A nanobody against a Thermomonosporaceae SCP2 sterol-binding domain-containing protein

The starting design is a nanobody that sits against a patch of loop and helix on an SCP2 sterol-binding domain-containing protein from Thermomonosporaceae. All structures and binding effects described here come from computation, and none has been measured.

Target: MTAPRPGEAVTAESVAMAFRTTYRPEAARGATVGYEVRMGDFTLRLQLTGGDLAVGAGPHPAPDPVIERLADQGVHALMTGAKTPDQALADGTVRVEGDPGLLHRFVETFRF

Starting design: EVQLVESGGGLVQAGGSLRLSCVASGITISDDYIAWYRQPPGNERDWVATISGDSTYYADSVKGRFTVSRDNAKNTLYLQMNSLEPEDTATYYCWDVNNNIWGQGTLVTVSS

Folding the sequences together gives this model.
Amino acid sequence: MTAPRPGEAVTAESVAMAFRTTYRPEAARGATVGYEVRMGDFTLRLQLTGGDLAVGAGPHPAPDPVIERLADQGVHALMTGAKTPDQALADGTVRVEGDPGLLHRFVETFRF
Amino acid sequence: EVQLVESGGGLVQAGGSLRLSCVASGITISDDYIAWYRQPPGNERDWVATISGDSTYYADSVKGRFTVSRDNAKNTLYLQMNSLEPEDTATYYCWDVNNNIWGQGTLVTVSS
């Protein structure tokens, strides 16, 4: 499981694949959570239901949180552990609409 | 055994106040993301407020009326609810995000 190769365009499909390959079902603990992840040029939706993950393009119809990438590489920084959720919220790396605790769970669930 | 136990719910008239408590046992919550959620009758759980360290976060619908706080010596989370409205009627739950532990809930009924 790897991040996109150097020089490769970051696309909705490559990011969707990163979520599918980094997904840790045990970290989801059976929770039902709908994420909307805004990456600037595109948006993905992630639906966790009973340990199953569905990834789609476009907005989530009823997101529990919306995670918006503000800084370049912001979501990548979270997924690698280069920044904690607290750091990313405080310094404007991402913005969350909804419960910021769900950003913490996002990082546990989708971690390189 | 690890558990969170909510208390302080009850019947209150619109405009009134209540303070809810969430007592943790078997874990220490001082460094955790801890949240209040509520479930109105016949509806899904909605996020209310979250505390992490010294940072507090609120849903727009309760901002300015509700205050979340924590007493680390008592391992207890509080939700002070002022200017209550009938729309605040719900079962209120606390959630330790880090440990993925939910309390059993305490019912708040706000009459007109």

Numbering runs sequentially along each chain, without antibody conventions. The binder's framework covers the target's loop: Trp47 lies against Gly98, Asp99 and Pro100, while Tyr37 touches and hydrogen-bonds to Asp99. In CDR1, Tyr33 hydrogen-bonds to target Asp86 and rests on Pro100 and Gly101. In CDR2, Thr50 hydrogen-bonds to target Asp99 and joins Tyr57 against Pro100. In CDR3, Trp95 meets target Leu102, and Val97 meets Gly101 and Arg105. Each mutant is built from, and compared with, the working design, the best so far. Mutations are always in the binder.

1. Binding is evaluated for glutamate in place of Tyr57 and aspartate in place of Asn99, which together hurt predicted binding badly. Tyr57 rests on target Pro100, whereas Asn99 only grazes target Arg29. The mutant has no reliable pose, perhaps because a carboxylate poorly replaces an aromatic ring against proline. The starting design stays.

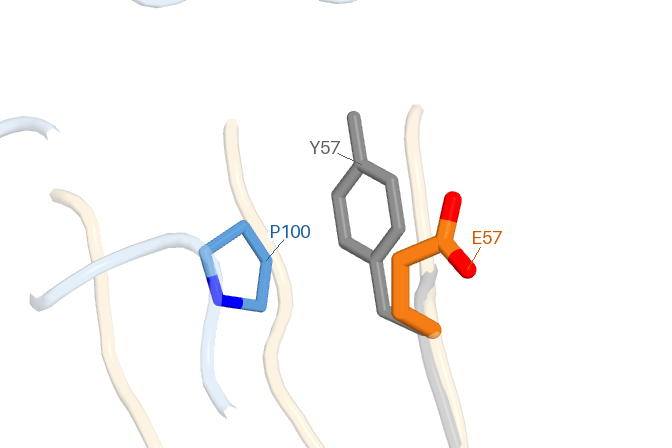
Glutamate at 57 near target Pro100, overlaid on the earlier pose, with old side chains gray, new ones orange and target residues blue. Dashes in these pictures mark polar contacts in a single prediction; the text follows the consensus of the predictions, so the two can differ.

2. The thing to know about methionine in place of Tyr33 and glutamine in place of Val97 is that they greatly weaken the predicted interaction. No convincing pose emerges. Methionine cannot reproduce the tyrosine's hydrogen bond to target Asp86, and glutamine brings a polar group where valine meets Gly101 and Arg105. Either could be responsible, and both are dropped.

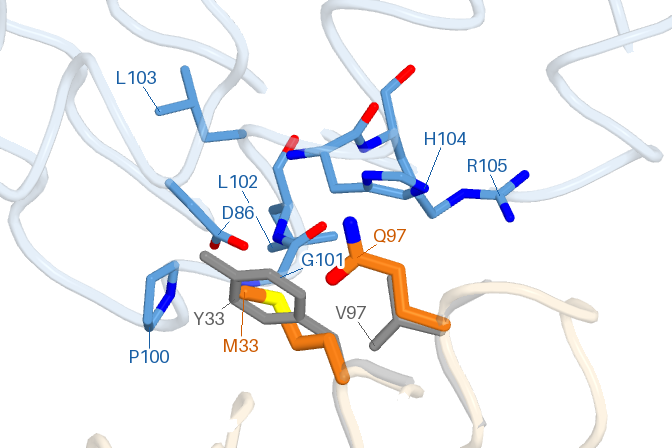
Methionine at 33 and glutamine at 97, overlaid near target Asp86, Gly101 and Arg105.

3. Consider leucine in place of Thr50 and glutamine in place of Asn98, which improve predicted binding. Position 50 gives up its hydrogen bond to target Asp99 but now covers Gly101 as well as Pro100, plausibly a good trade on this nonpolar surface. Position 98 goes from brushing target His104 to brushing Arg29, Arg105 and Glu108.
Elsewhere, binder Ser52 gains hydrogen bonds to Asp86 and His104, Tyr33 gains one to Glu108 while leaving Gly101, and Val97 stops packing against Arg105. Neither mutation can take sole credit, and both enter the working design.

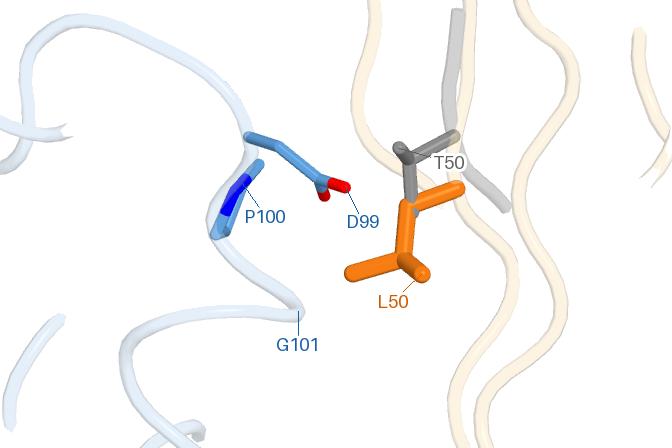
Leucine at 50 with target Asp99, Pro100 and Gly101.

4. With tryptophan in place of Val97 and aspartate in place of Asn100, the binder's predicted hold loosens sharply. In the working design, Val97 touches target Gly101 and hydrogen-bonds through its backbone to Arg105, while Asn100 bonds to the backbone of target Arg29 and touches Ala31. The mutant cannot be placed with confidence and is discarded. Tryptophan may be too bulky, and aspartate loses the amide's ability to donate a hydrogen bond.

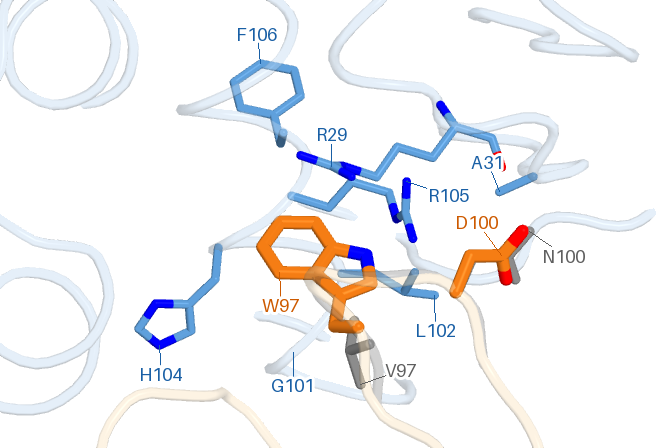
Tryptophan at 97 and aspartate at 100, overlaid near target Arg29, Ala31, Gly101 and Arg105.

5. Here's what phenylalanine in place of Leu50 and threonine in place of Ser55 do to this binder: they raise predicted affinity. The ring keeps leucine's contacts with target Pro100 and Gly101 and also reaches His104. Ser55 only skims target Asp86, and threonine has no lasting contact. Binder Tyr33 switches its hydrogen bond from Glu108 to His104, and Ser52 loses its bond to His104. The ring's wider coverage is the likelier cause, though it is not tested alone. Both mutations carry forward.

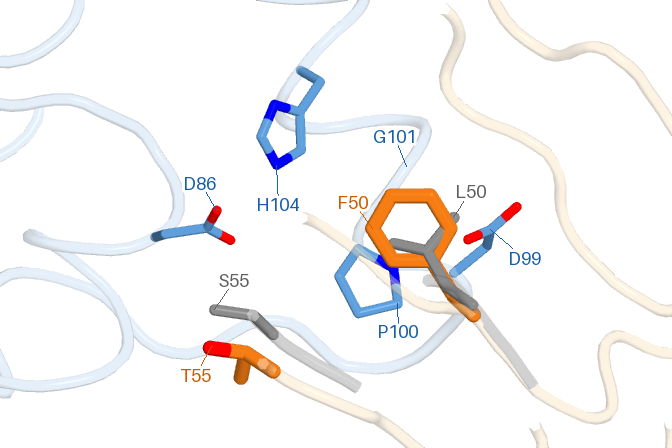
Phenylalanine at 50 and threonine at 55 with target Asp86, Pro100, Gly101 and His104.

6. Annotation for glycine in place of Ser52 and threonine in place of Tyr57: strongly affinity-reducing, by prediction. Both original hydroxyls hydrogen-bond to target Asp86, and Tyr57 also lies against Leu89 and Pro100. Glycine makes no stable contact, and threonine reaches only Pro100. Binder Trp47 also loses a bond to target Asp99, and Phe50 leaves His104. A new bond from the Gln98 backbone to Arg105 apparently cannot compensate, so the working design stands.

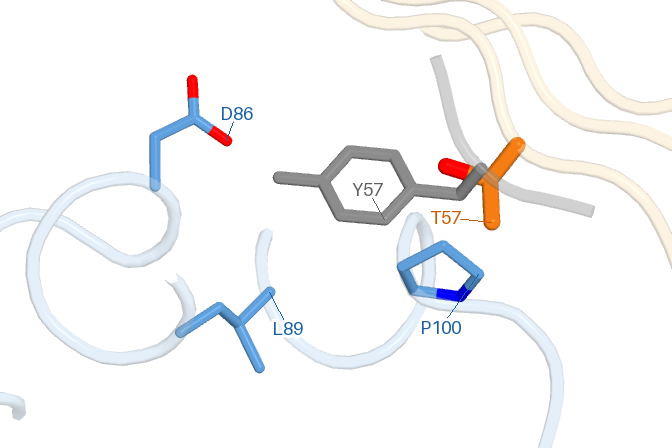
Threonine at 57 with target Asp86, Leu89 and Pro100.

7. Binding is evaluated for arginine in place of Tyr33 and methionine in place of Tyr57, which hurt predicted binding severely. Arginine preserves the tyrosine's bond and packing with target His104 and adds a salt bridge to Glu108, while Val97 regains packing on Arg105. Methionine, however, keeps only Pro100, losing Leu89 and Asp86, and Ser52 lets go of Asp86 too. Losing both bonds to that carboxylate probably outweighs the salt bridge. Neither mutation is kept.

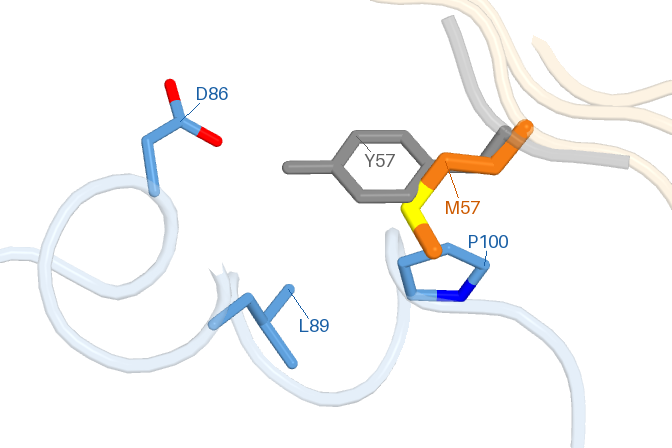
Methionine at 57 with target Asp86, Leu89 and Pro100.

8. The thing to know about tryptophan in place of Tyr33 and tyrosine in place of Asn99 is that they weaken the modelled interaction drastically. The binder shifts, with position 33 leaving target His104 for Ala54. Position 99 loses its faint contact with Arg29 and finds no steady partner. The larger rings may not fit the original arrangement, and the mutant is set aside.

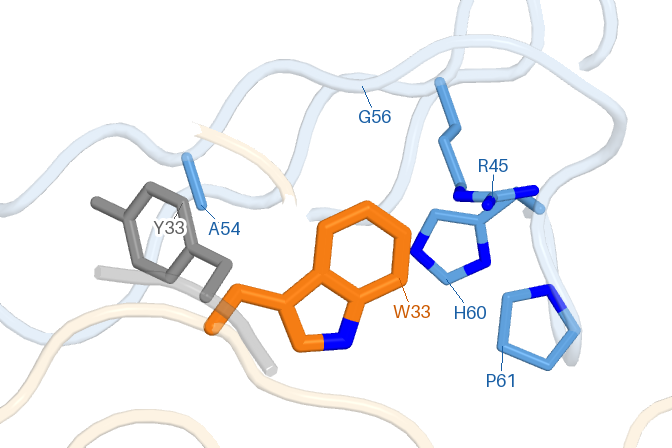
Tryptophan at 33 near target Arg45, Ala54 and His60, with the old binder laid onto the new pose.

9. Consider isoleucine in place of Tyr33 and glycine in place of Ser52, which make predicted binding much worse. The pair removes the hydroxyls that bond to target His104 and Asp86, respectively, and leaves no dependable pose. Losing two polar anchors at once is a plausible cause. Both original residues stay.

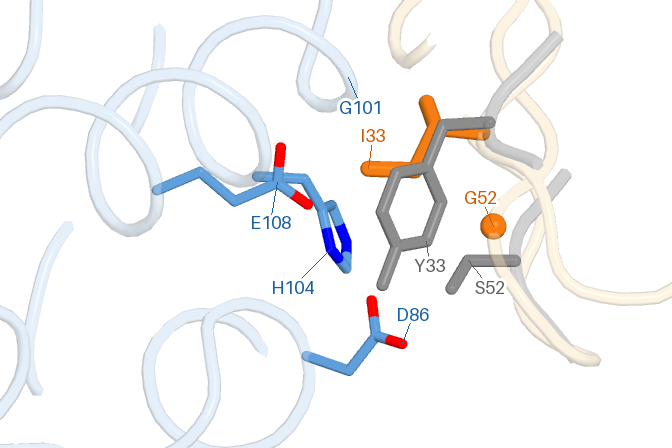
Isoleucine at 33 and glycine at 52, overlaid near target Asp86 and His104.

10. With isoleucine in place of Val97 and tyrosine in place of Asn100, the computed hold loosens greatly. Isoleucine still touches target Gly101, but trades valine's Leu102 contact and backbone bond to Arg105 for packing against Arg105. Tyrosine touches Ala31 and Arg105 but loses the bond to the Arg29 backbone. Extra bulk seems a poor substitute for these hydrogen bonds, and the pair is dropped.

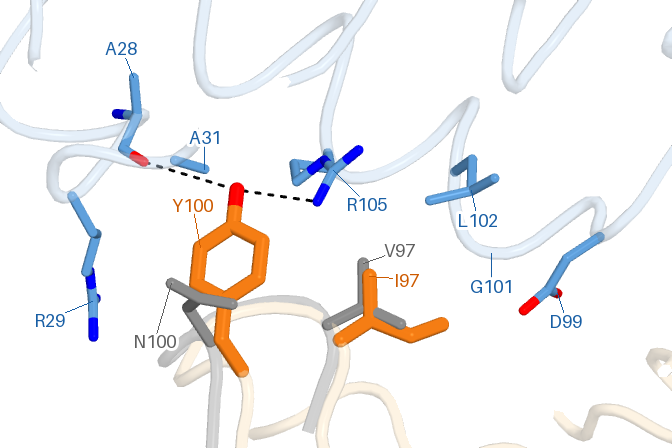
Isoleucine at 97 and tyrosine at 100 with target Arg29, Ala31, Leu102 and Arg105.

11. Here's what asparagine in place of Ser52 and glutamine in place of Val97 do: they lower predicted affinity steeply. No trustworthy pose results. Asparagine could in principle bond to target Asp86, but its reach differs from serine's, and glutamine may be too long and polar for valine's place against Gly101 and Leu102. The working design is unchanged.

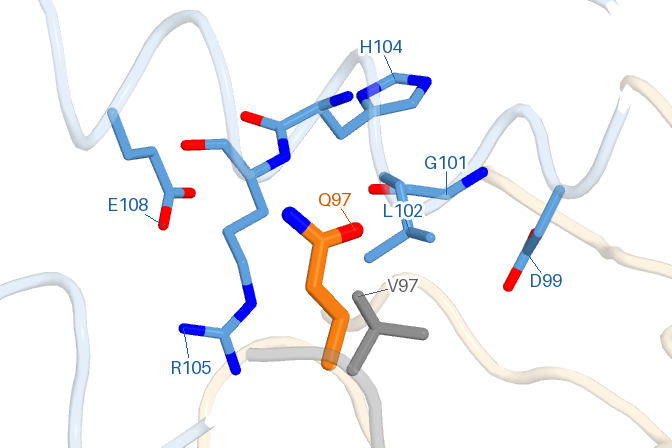
Glutamine at 97, overlaid near target Gly101, Leu102 and Arg105.

12. Annotation for alanine in place of Ser52 and phenylalanine in place of Tyr57: heavily affinity-reducing in the model. Each mutation removes just a hydroxyl that bonds to target Asp86, yet the pose becomes uncertain. Because the ring at 57 survives, this is the clearest suggestion that those bonds matter, although it cannot rank the two. Both hydroxyls are retained.

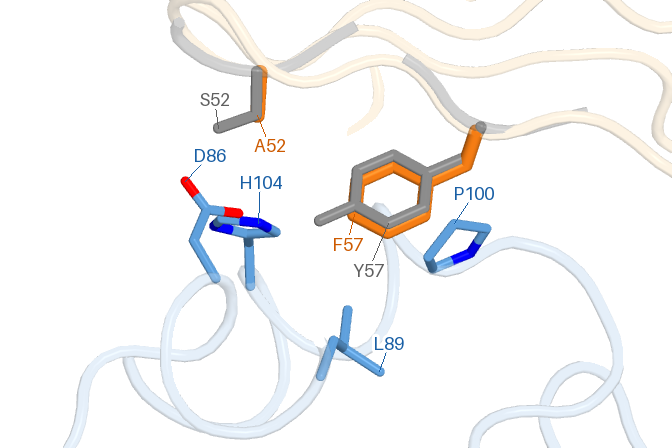
Phenylalanine at 57 and alanine at 52 with target Asp86, Leu89 and Pro100.

13. Binding is evaluated for arginine in place of Tyr33 and histidine in place of Tyr57, which do great harm to predicted binding. The tyrosines normally engage target His104 and Asp86, respectively. Arginine reaches His104 in mutant 7, but here no credible pose forms, possibly because histidine is too short to span Pro100, Leu89 and Asp86. The pair is rejected.

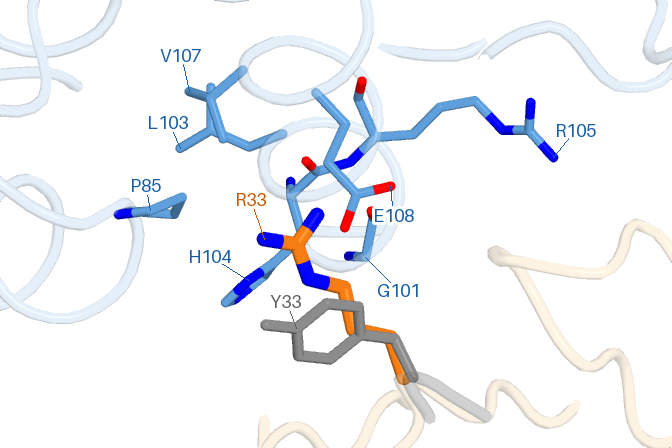
Arginine at 33, overlaid near target His104 and Glu108.

14. The thing to know about threonine in place of Ser52 and threonine in place of Asn99 is that they sharply weaken the expected interaction. The mutant has no reliable placement and is not kept. Threonine retains a hydroxyl that might bond to target Asp86, and Asn99 only brushes Arg29, so the contacts do not readily explain this result.

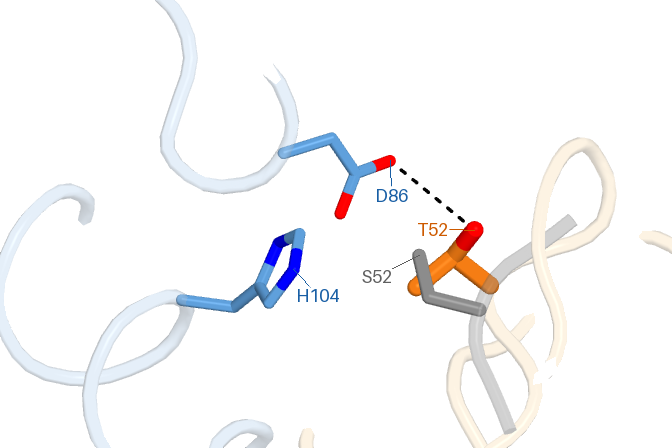
Threonine at 52 with target Asp86 and His104.

15. Consider threonine in place of Tyr33 and proline in place of Phe50, which worsen predicted binding by a wide margin. Both rings that lie against target His104 are gone, including the one covering Pro100 and Gly101, and no convincing pose remains. Proline may also distort the binder's strand. Neither mutation advances.

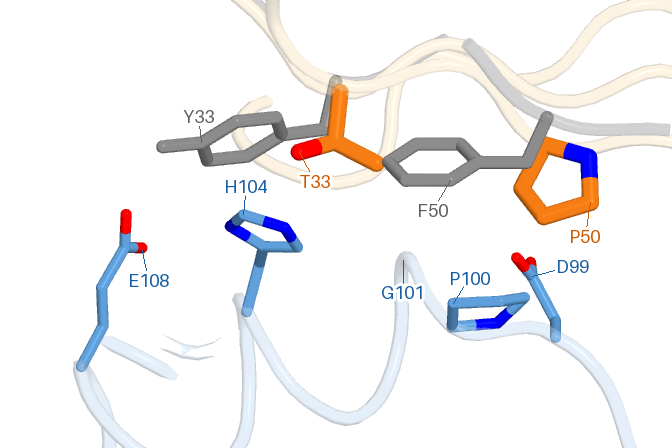
Proline at 50 and threonine at 33, overlaid near target Pro100, Gly101 and His104.

16. With histidine in place of Tyr57 and threonine in place of Asn100, the modelled hold loosens dramatically. The pose is unresolved, and the mutant is discarded. These shorter side chains may fall short of target Asp86 and the Arg29 backbone, respectively, weakening both edges of the interface.

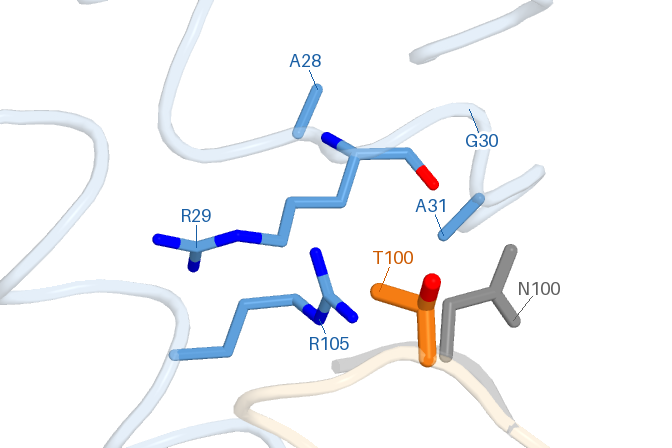
Threonine at 100, overlaid near target Arg29 and Ala31.

17. Here's what isoleucine in place of Phe50 and methionine in place of Val97 do: they cut predicted affinity deeply. The original pair covers target Pro100, Gly101, Leu102 and His104. Both replacements are hydrophobic, yet no dependable pose appears, which suggests that shape matters as well as nonpolar character. The working design stays.

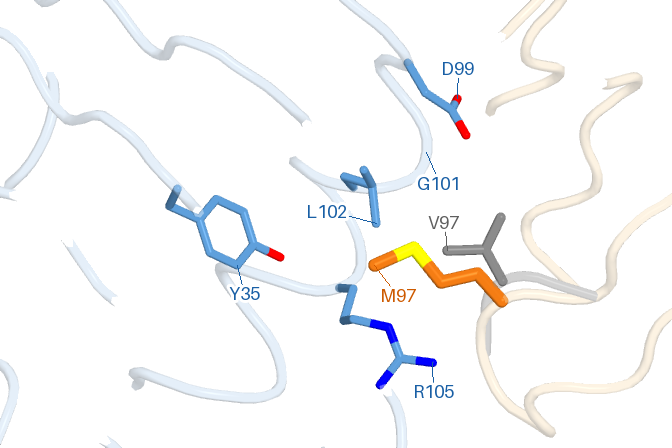
Methionine at 97, overlaid near target Gly101, Leu102 and Arg105.

The best design overall is mutant 5, with phenylalanine in place of Thr50, threonine in place of Ser55 and glutamine in place of Asn98. It is predicted to bind far better than the starting design, though its modelled interface is only moderately certain.

Final design: EVQLVESGGGLVQAGGSLRLSCVASGITISDDYIAWYRQPPGNERDWVAFISGDTTYYADSVKGRFTVSRDNAKNTLYLQMNSLEPEDTATYYCWDVQNNIWGQGTLVTVSS

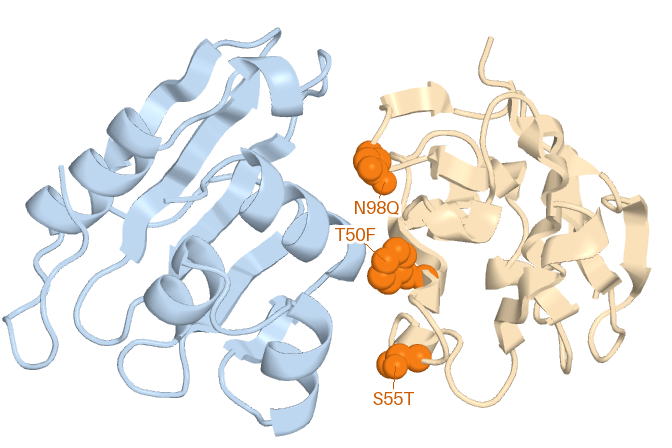
The final complex, with the target pale blue, the binder pale orange and side chains that differ from the start as orange spheres.

For this target, the predictions favor nonpolar cover over its Gly98 to Leu102 stretch, ringed by hydrogen bonds. Binder Trp47, Phe50, Trp95 and a compact Val97 provide that cover, while Tyr37 and Trp47 bond to target Asp99. Target Asp86 appears to want two hydroxyls, from Ser52 and Tyr57, whose ring also covers Leu89 and Pro100. Target His104 is met by the rings of Tyr33 and Phe50. At the other edge, the Asn100 amide and Gln98 backbone engage target Arg29, and the Val97 backbone engages Arg105.

The predictions argue against removing the hydroxyls at 52 and 57, enlarging Val97, replacing Tyr33 or Asn100, or putting proline or isoleucine in place of Phe50. Because every mutant carries two mutations, these preferences for individual positions remain inferences.